The target is acyl carrier protein.

Target sequence: MTEQQILDKVQSIVSEQLGVERSQISPNASFTHDLGADSLDNVELVMAMEEEFDLEIPDSAAEQITTIQQAVDYILQHKKSLSQNNLSQNN

Starting minibinder: SAALRLLRATVERALRGHPVMDGLLRYLDEHEGDFRYIERETRGASPREVAHRFNKFVLDGALAVSGEPLSFAAFRRALRAYRELAQ

Computed backbone of the complex, before any changes:
Amino acid sequence: MTEQQILDKVQSIVSEQLGVERSQISPNASFTHDLGADSLDNVELVMAMEEEFDLEIPDSAAEQITTIQQAVDYILQHKKSLSQNNLSQNN
Amino acid sequence: SAALRLLRATVERALRGHPVMDGLLRYLDEHEGDFRYIERETRGASPREVAHRFNKFVLDGALAVSGEPLSFAAFRRALRAYRELAQ
Repeated sequence: MTEQQILDKVQSIVSEQLGVERSQISPNASFTHDLGADSLDNVELVMAMEEEFDLEIPDSAAEQITTIQQAVDYILQHKKSLSQNNLSQNN
Repeated sequence: SAALRLLRATVERALRGHPVMDGLLRYLDEHEGDFRYIERETRGASPREVAHRFNKFVLDGALAVSGEPLSFAAFRRALRAYRELAQ
């Protein structure tokens, strides 16, 4: 997946869960301060991202993901790592 | 009510062994009127909106009972339990 594809999916999740239009969701937007997410919203968003991208986000990492770009960066790094492991088939 | 049974089961599954569990179950029992209000307010709403309102009520209740918010991990367990039980 490209960074842009990940960004598109994250924006769609956020738009659906927080009821904001995608045009209002900049990469630098803070979930809490700019998009109005409360603590429950943050947990729901993390869970939706784990499901969409088929990865696990540890509690410590989830607490540090506060903007759209931070979520995208985390997914890109960890999704890419999983893909590289699967692509390294020497059989 | 169905909402009360769902939320009690959610709490029992997610917060088993947690110090707040017994007080939160009592809180839910004592606030059944608020559940009926939430049910009427969310008639026709999406399943996600309904889940959000009920899970917020549970989380606010835990804060009221213990004076401390639930940890992120406990929140995550509660939301997962709710999703599984509400199907």

All structures and outcomes here are computed predictions, not experimental measurements.

Round 1 tries L79A. On binder helix 4, Leu79 lies against the target's Leu40, Val43, Glu44 and Met47. Does trimming it undermine what the starting design does well?

Result: No, predicted binding keeps pace, and the start remains the working design. Ala79 reaches only Met47, while binder Asn55 gains a hydrogen bond to target Glu44, which may offset the lost packing.

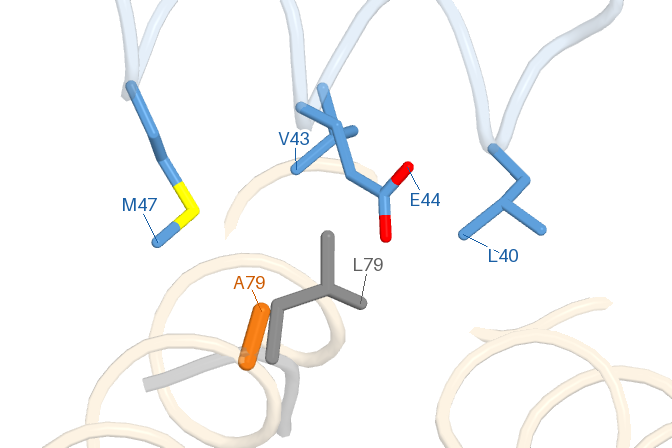
L79A, with the old side chain gray, the new one orange, and target Leu40, Val43, Glu44 and Met47 blue. These views use one predicted model apiece and draw its polar contacts as dashes; a bond that most other predictions lack is treated as absent in the text.

Round 2 tries K56S/R83H. Binder Lys56 grazes target Asp38 and Leu40, and Arg83 forms a salt bridge with target Glu51. Is this variant predicted to be the better binder?

Result: No, it is predicted to be far worse. The binder cannot be placed with confidence, so its new contacts are unknown. Removing positive charges that face an acidic surface may be the cost.

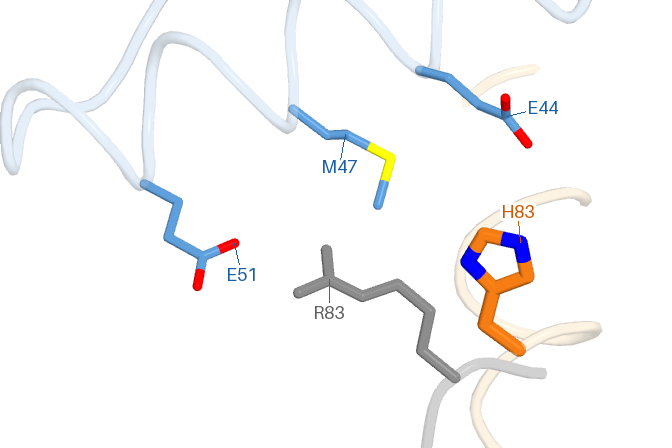
R83H near target Glu44, Met47 and Glu51.

Round 3 tries F75L. Phe75, on binder helix 4, rests on target Ser39 and Val43. Does leucine improve recognition of the target?

Result: Yes, predicted recognition improves greatly, and F75L enters the working design. Leu75 keeps the same partners, binder Arg76 picks up target Val43, and binder Leu59 eases off target Leu40. A smaller nonpolar side chain probably lets the helix settle more comfortably.

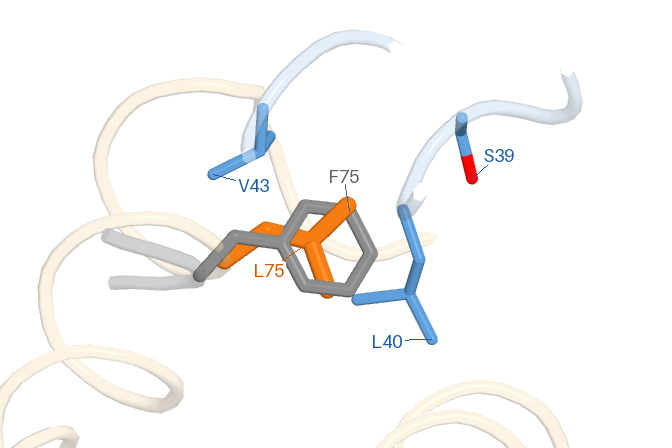
F75L beside target Ser39, Leu40 and Val43.

Round 4 tries H52T/A73Y. His52, on binder helix 3, meets target Leu40 and Glu44, while Ala73, on helix 4, touches target Asp59. Would this variant bind better or worse than the working design?

Result: Far worse, by prediction. Thr52 contacts and hydrogen-bonds to Glu44 but loses Leu40, and Tyr73 still meets Asp59. Lost nonpolar contact, added bulk or both could be responsible.

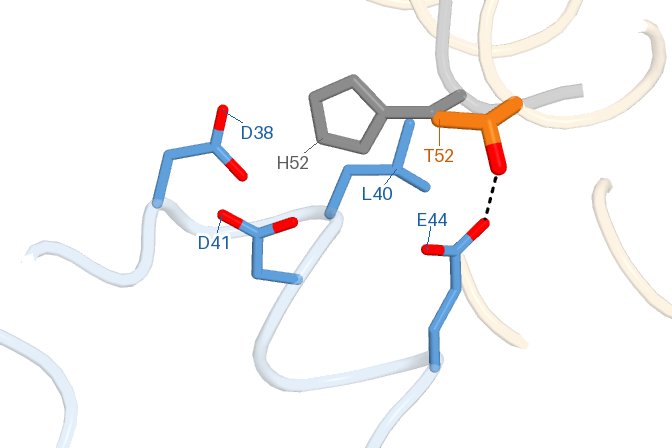
H52T with target Asp38, Leu40, Asp41 and Glu44.

Round 5 tries N55M/L79A. Asn55, on binder helix 3, sits against target Leu40, and Leu79 now against target Glu44 and Met47. If our budget covers only variants that improve binding, does this one qualify?

Result: It qualifies; predicted binding rises, and both edits are carried forward. Met55 keeps Leu40 and Ala79 keeps Met47, though binder Leu75 loses target Ser39 and binder Arg83 loses its bridge to target Glu51. Methionine plausibly suits the greasy Leu40 better than polar asparagine does, but neither edit is tested alone in this background.

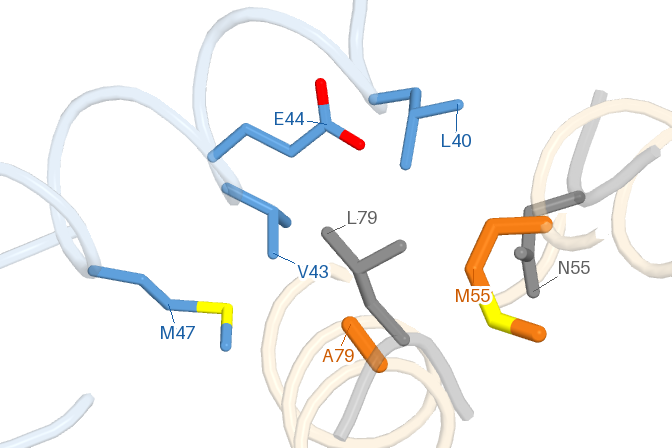
N55M/L79A among target Leu40, Val43, Glu44 and Met47.

Round 6 tries A73G/R76F. Binder Ala73 touches target Asp59. Arg76, also on helix 4, lies along the target's Val43 and Met47, forms salt bridges with Glu50 and Asp59, and hydrogen-bonds to the Ile57 backbone. Do these edits undermine the working design?

Result: Yes, predicted binding weakens. Phe76 contacts the target's Val43, Val46, Met47, Asp59 and Ala62, Gly73 only skims Asp59, and binder Phe72 loses Val46. The ring's packing apparently cannot replace arginine's polar bonds, and glycine may also loosen the helix.

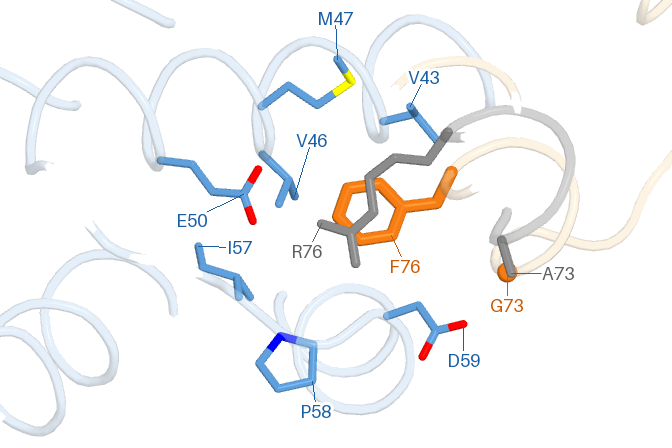
A73G/R76F with target Val43, Met47, Glu50 and Asp59.

Round 7 tries R76M alone, replacing the same arginine that bridges target Glu50 and Asp59. Is this variant predicted to be the better binder?

Result: No, it is predicted to be worse. Met76 holds only target Val43, and binder Phe72 loses target Val46, although binder Leu75 regains target Ser39. This single edit suggests that a long side chain is not enough without arginine's charged tip.

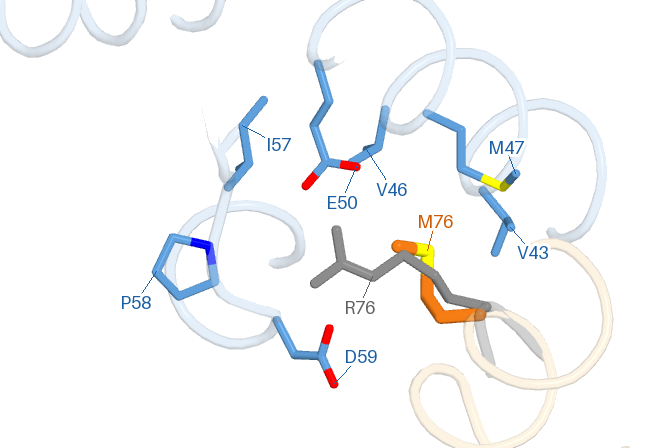
R76M near target Val43, Glu50, Ile57 and Asp59.

Round 8 tries A73K/L75W. Binder Ala73 meets target Asp59, and Leu75 nestles against target Leu40 and Val43. Do these edits improve recognition?

Result: No, modelled recognition worsens sharply. Trp75 keeps both partners, while Lys73 merely brushes Asp59 despite its opposite charge. The contacts explain little, though tryptophan may be too bulky here.

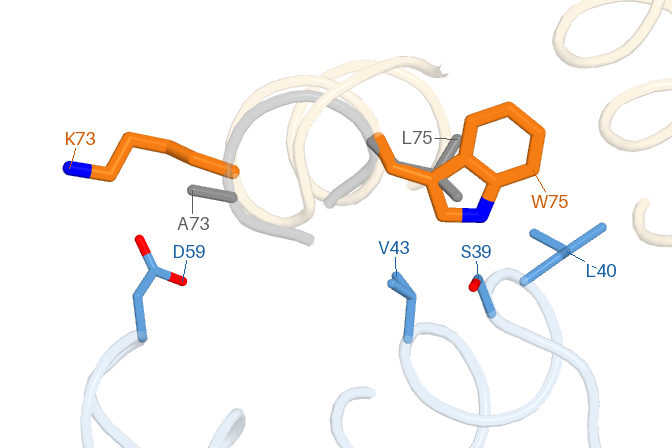
A73K/L75W beside target Ser39, Leu40, Val43 and Asp59.

Round 9 tries A79G. The methyl group of binder Ala79 rests on target Met47. Would the variant bind better or worse without it?

Result: It is predicted to bind far worse. Gly79 scarcely reaches Met47, and a new salt bridge from binder Arg48 to target Glu16 does not compensate. Leucine and alanine both offer packing and favor a helix, so glycine probably costs some of each.

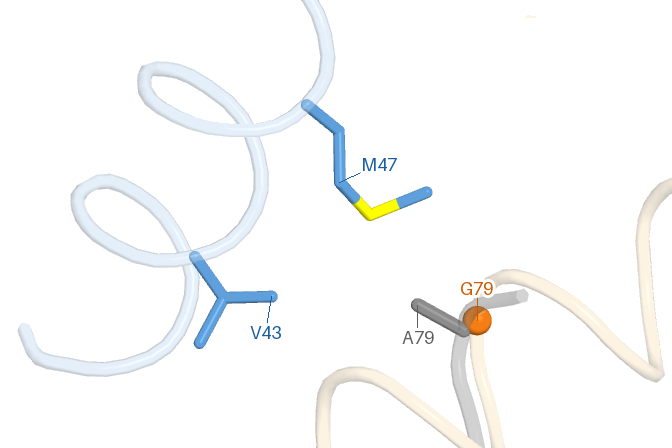
A79G next to target Val43 and Met47.

Round 10 tries L59H/L75S. Leu59, on binder helix 3, grazes target Ser39 and Leu40, while Leu75 covers target Leu40 and Val43. On a budget reserved for improvements, does this pair qualify?

Result: It doesn't; predicted binding falls. His59 makes no lasting contact, and Ser75 hardly reaches Val43. A small polar residue likely leaves this hydrophobic patch poorly covered, though either edit may contribute.

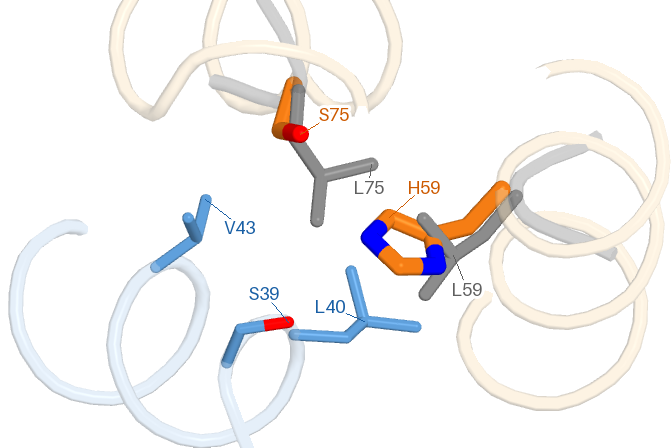
L59H/L75S with target Ser39, Leu40 and Val43.

Round 11 tries A73S/L75Y, again replacing the binder's alanine at target Asp59 and its leucine at target Leu40 and Val43. Does this undermine what the working design does well?

Result: Yes, predicted binding suffers badly. Tyr75 retains Val43 but loses Leu40, and Ser73 only skirts Asp59. As with tryptophan, an aromatic ring may fit poorly, though serine's share is unknown.

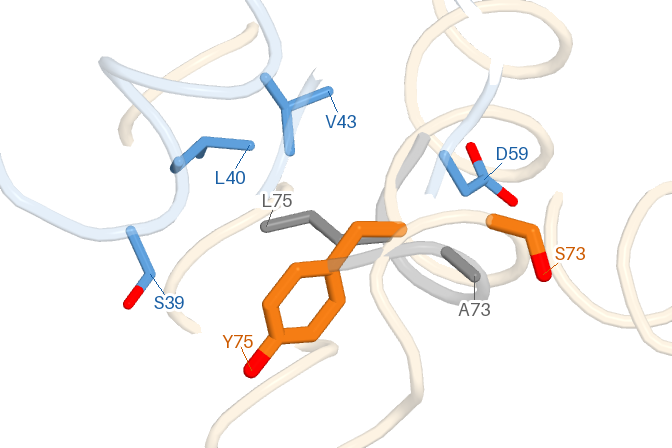
A73S/L75Y near target Leu40, Val43 and Asp59.

Round 12 tries H52W/A73Y. Binder His52 lies against target Leu40 and Glu44, now hydrogen-bonding to the latter, and Ala73 touches target Asp59. Is this variant predicted to be the better binder?

Result: No, it is predicted to be much worse. Trp52 keeps Leu40 but trades Glu44 for a hydrogen bond to target Asp41, while Tyr73 stays on Asp59. Losing Glu44 may matter, but round 4 also contains A73Y, so tyrosine could be hurting both variants.

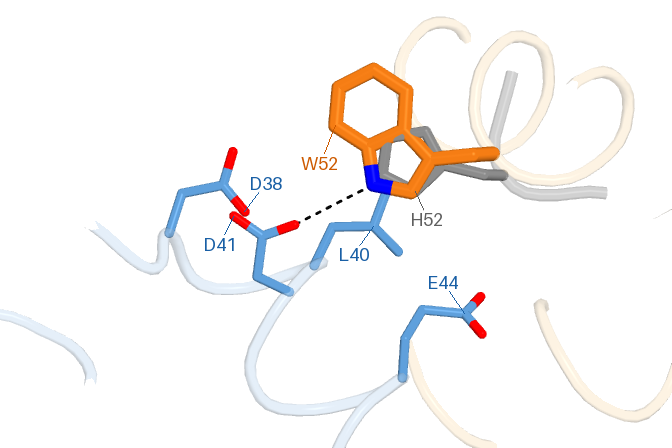
H52W among target Asp38, Leu40, Asp41 and Glu44.

Round 13 tries R48S/R76H. Arg48, on binder helix 3, lightly touches target Gln17, while Arg76 bridges target Glu50 and Asp59. Do these edits improve recognition?

Result: No, predicted recognition worsens. Ser48 has no stable partner. His76 keeps target Val43 and Met47 and hydrogen-bonds to Asp59, but the salt bridges vanish and binder Arg80 slips off Met47. Histidine probably lacks the necessary reach and charge.

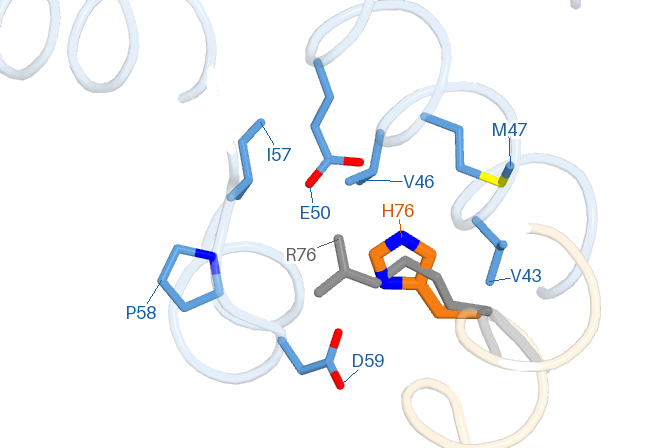
R76H beside target Val43, Met47, Glu50 and Asp59.

Round 14 tries A73L/L75Y. Binder Ala73 adjoins target Asp59, and Leu75 adjoins target Leu40 and Val43. Would this variant bind better or worse than the working design?

Result: Far worse, as modelled, with no reliable bound arrangement from which to read contacts. The outcome echoes round 11 and fits a poor tolerance for tyrosine at binder position 75, without isolating it.

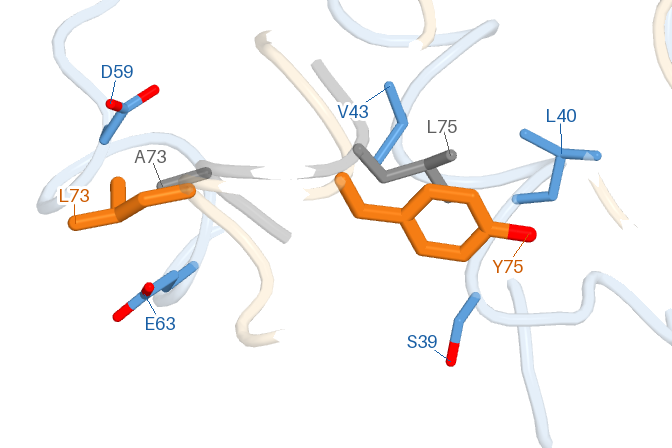
A73L/L75Y with target Leu40, Val43, Asp59 and Glu63.

Round 15 tries K56N/R76L. Lys56, on binder helix 3, skims target Asp38 and Leu40, and Arg76 pairs with target Glu50 and Asp59. If we pay only for stronger binding, does this variant qualify?

Result: It doesn't; expected binding drops. Asn56 brushes Leu40, and Leu76 contacts target Val43, Met47 and Asp59. Binder Arg80 takes over the bonds to target Asp59 and the Ile57 backbone, while binder Phe72 loses target Val46. A neighboring arginine seems an incomplete substitute.

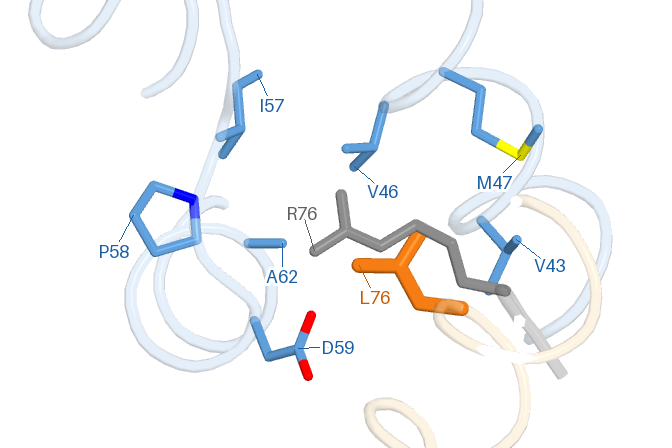
R76L near target Val43, Met47, Ile57 and Asp59.

Round 16 tries H52M/R76A. Binder His52 hydrogen-bonds to target Glu44, and Arg76 links target Glu50, Ile57 and Asp59. Do these edits undermine the working design?

Result: Yes, predicted binding falls steeply. Met52 lies against target Leu40 and Glu44 without the hydrogen bond, and Ala76 hardly reaches target Val43 or Asp59. Binder Met55 and Phe72 also lose target Leu40 and Val46, respectively. Stripping polar bonds from both helices probably compounds the loss of packing.

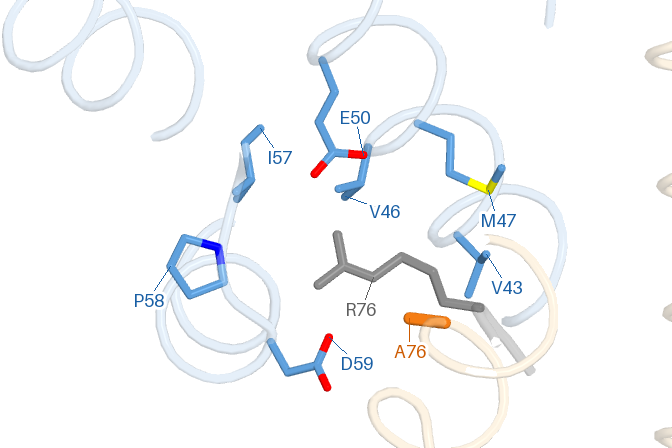
R76A with target Val43, Glu50, Ile57 and Asp59.

Round 17 tries G23E/F35I. Gly23 and Phe35 sit on binder helix 2, and neither has a consistent contact with the target. Is this variant predicted to be the better binder?

Result: Yes, it is predicted to be better, and both edits are kept. Glu23 and Ile35 make no steady contact either, so the interface does not explain the gain. An effect on the binder's own fold is possible.

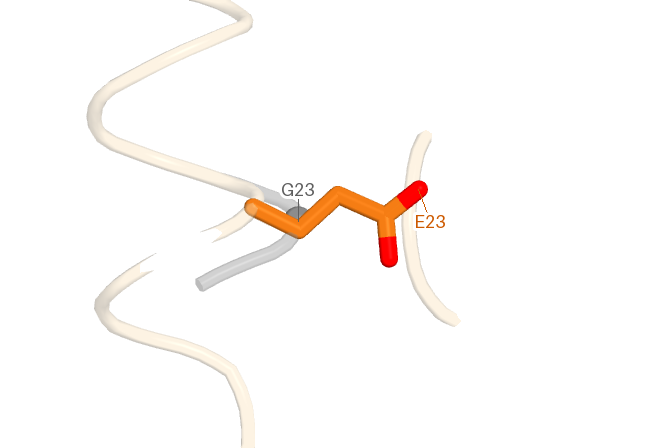
G23E, with no target residue close enough to draw.

The best design overall carries G23E/F35I/N55M/F75L/L79A. It is predicted to bind far better than the start, with a confidently modelled interface.

Final sequence: SAALRLLRATVERALRGHPVMDELLRYLDEHEGDIRYIERETRGASPREVAHRFMKFVLDGALAVSGEPLSFAALRRAARAYRELAQ

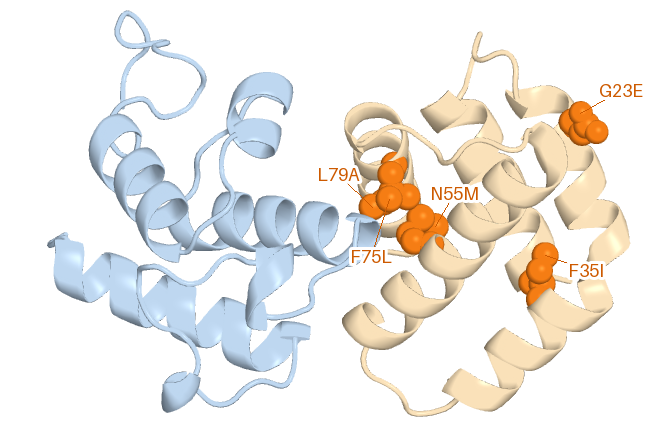
The final complex, with the target pale blue, the binder pale orange, and side chains that differ from the start as orange spheres.

So what does this target want? The predictions favor nonpolar packing on its Leu40, Val43 and Met47, bordered by polar bonds to its acidic residues. On binder helix 4, that means arginine at 76 to reach target Glu50, Asp59 and the Ile57 backbone, leucine at 75, and alanine at 79, where leucine does about as well in the starting design. Binder Phe72, Arg80 and Arg83 add packing, and Arg80 also bridges to target Glu50. On binder helix 3, His52 and Met55 cover target Leu40, with the histidine hydrogen-bonding to target Glu44.

In the binder, the predictions argue most directly against phenylalanine at 75, glycine at 79 and giving up Arg76. Other aromatics or serine at 75, and replacements for His52 or Ala73, also fare poorly, though always alongside a second edit.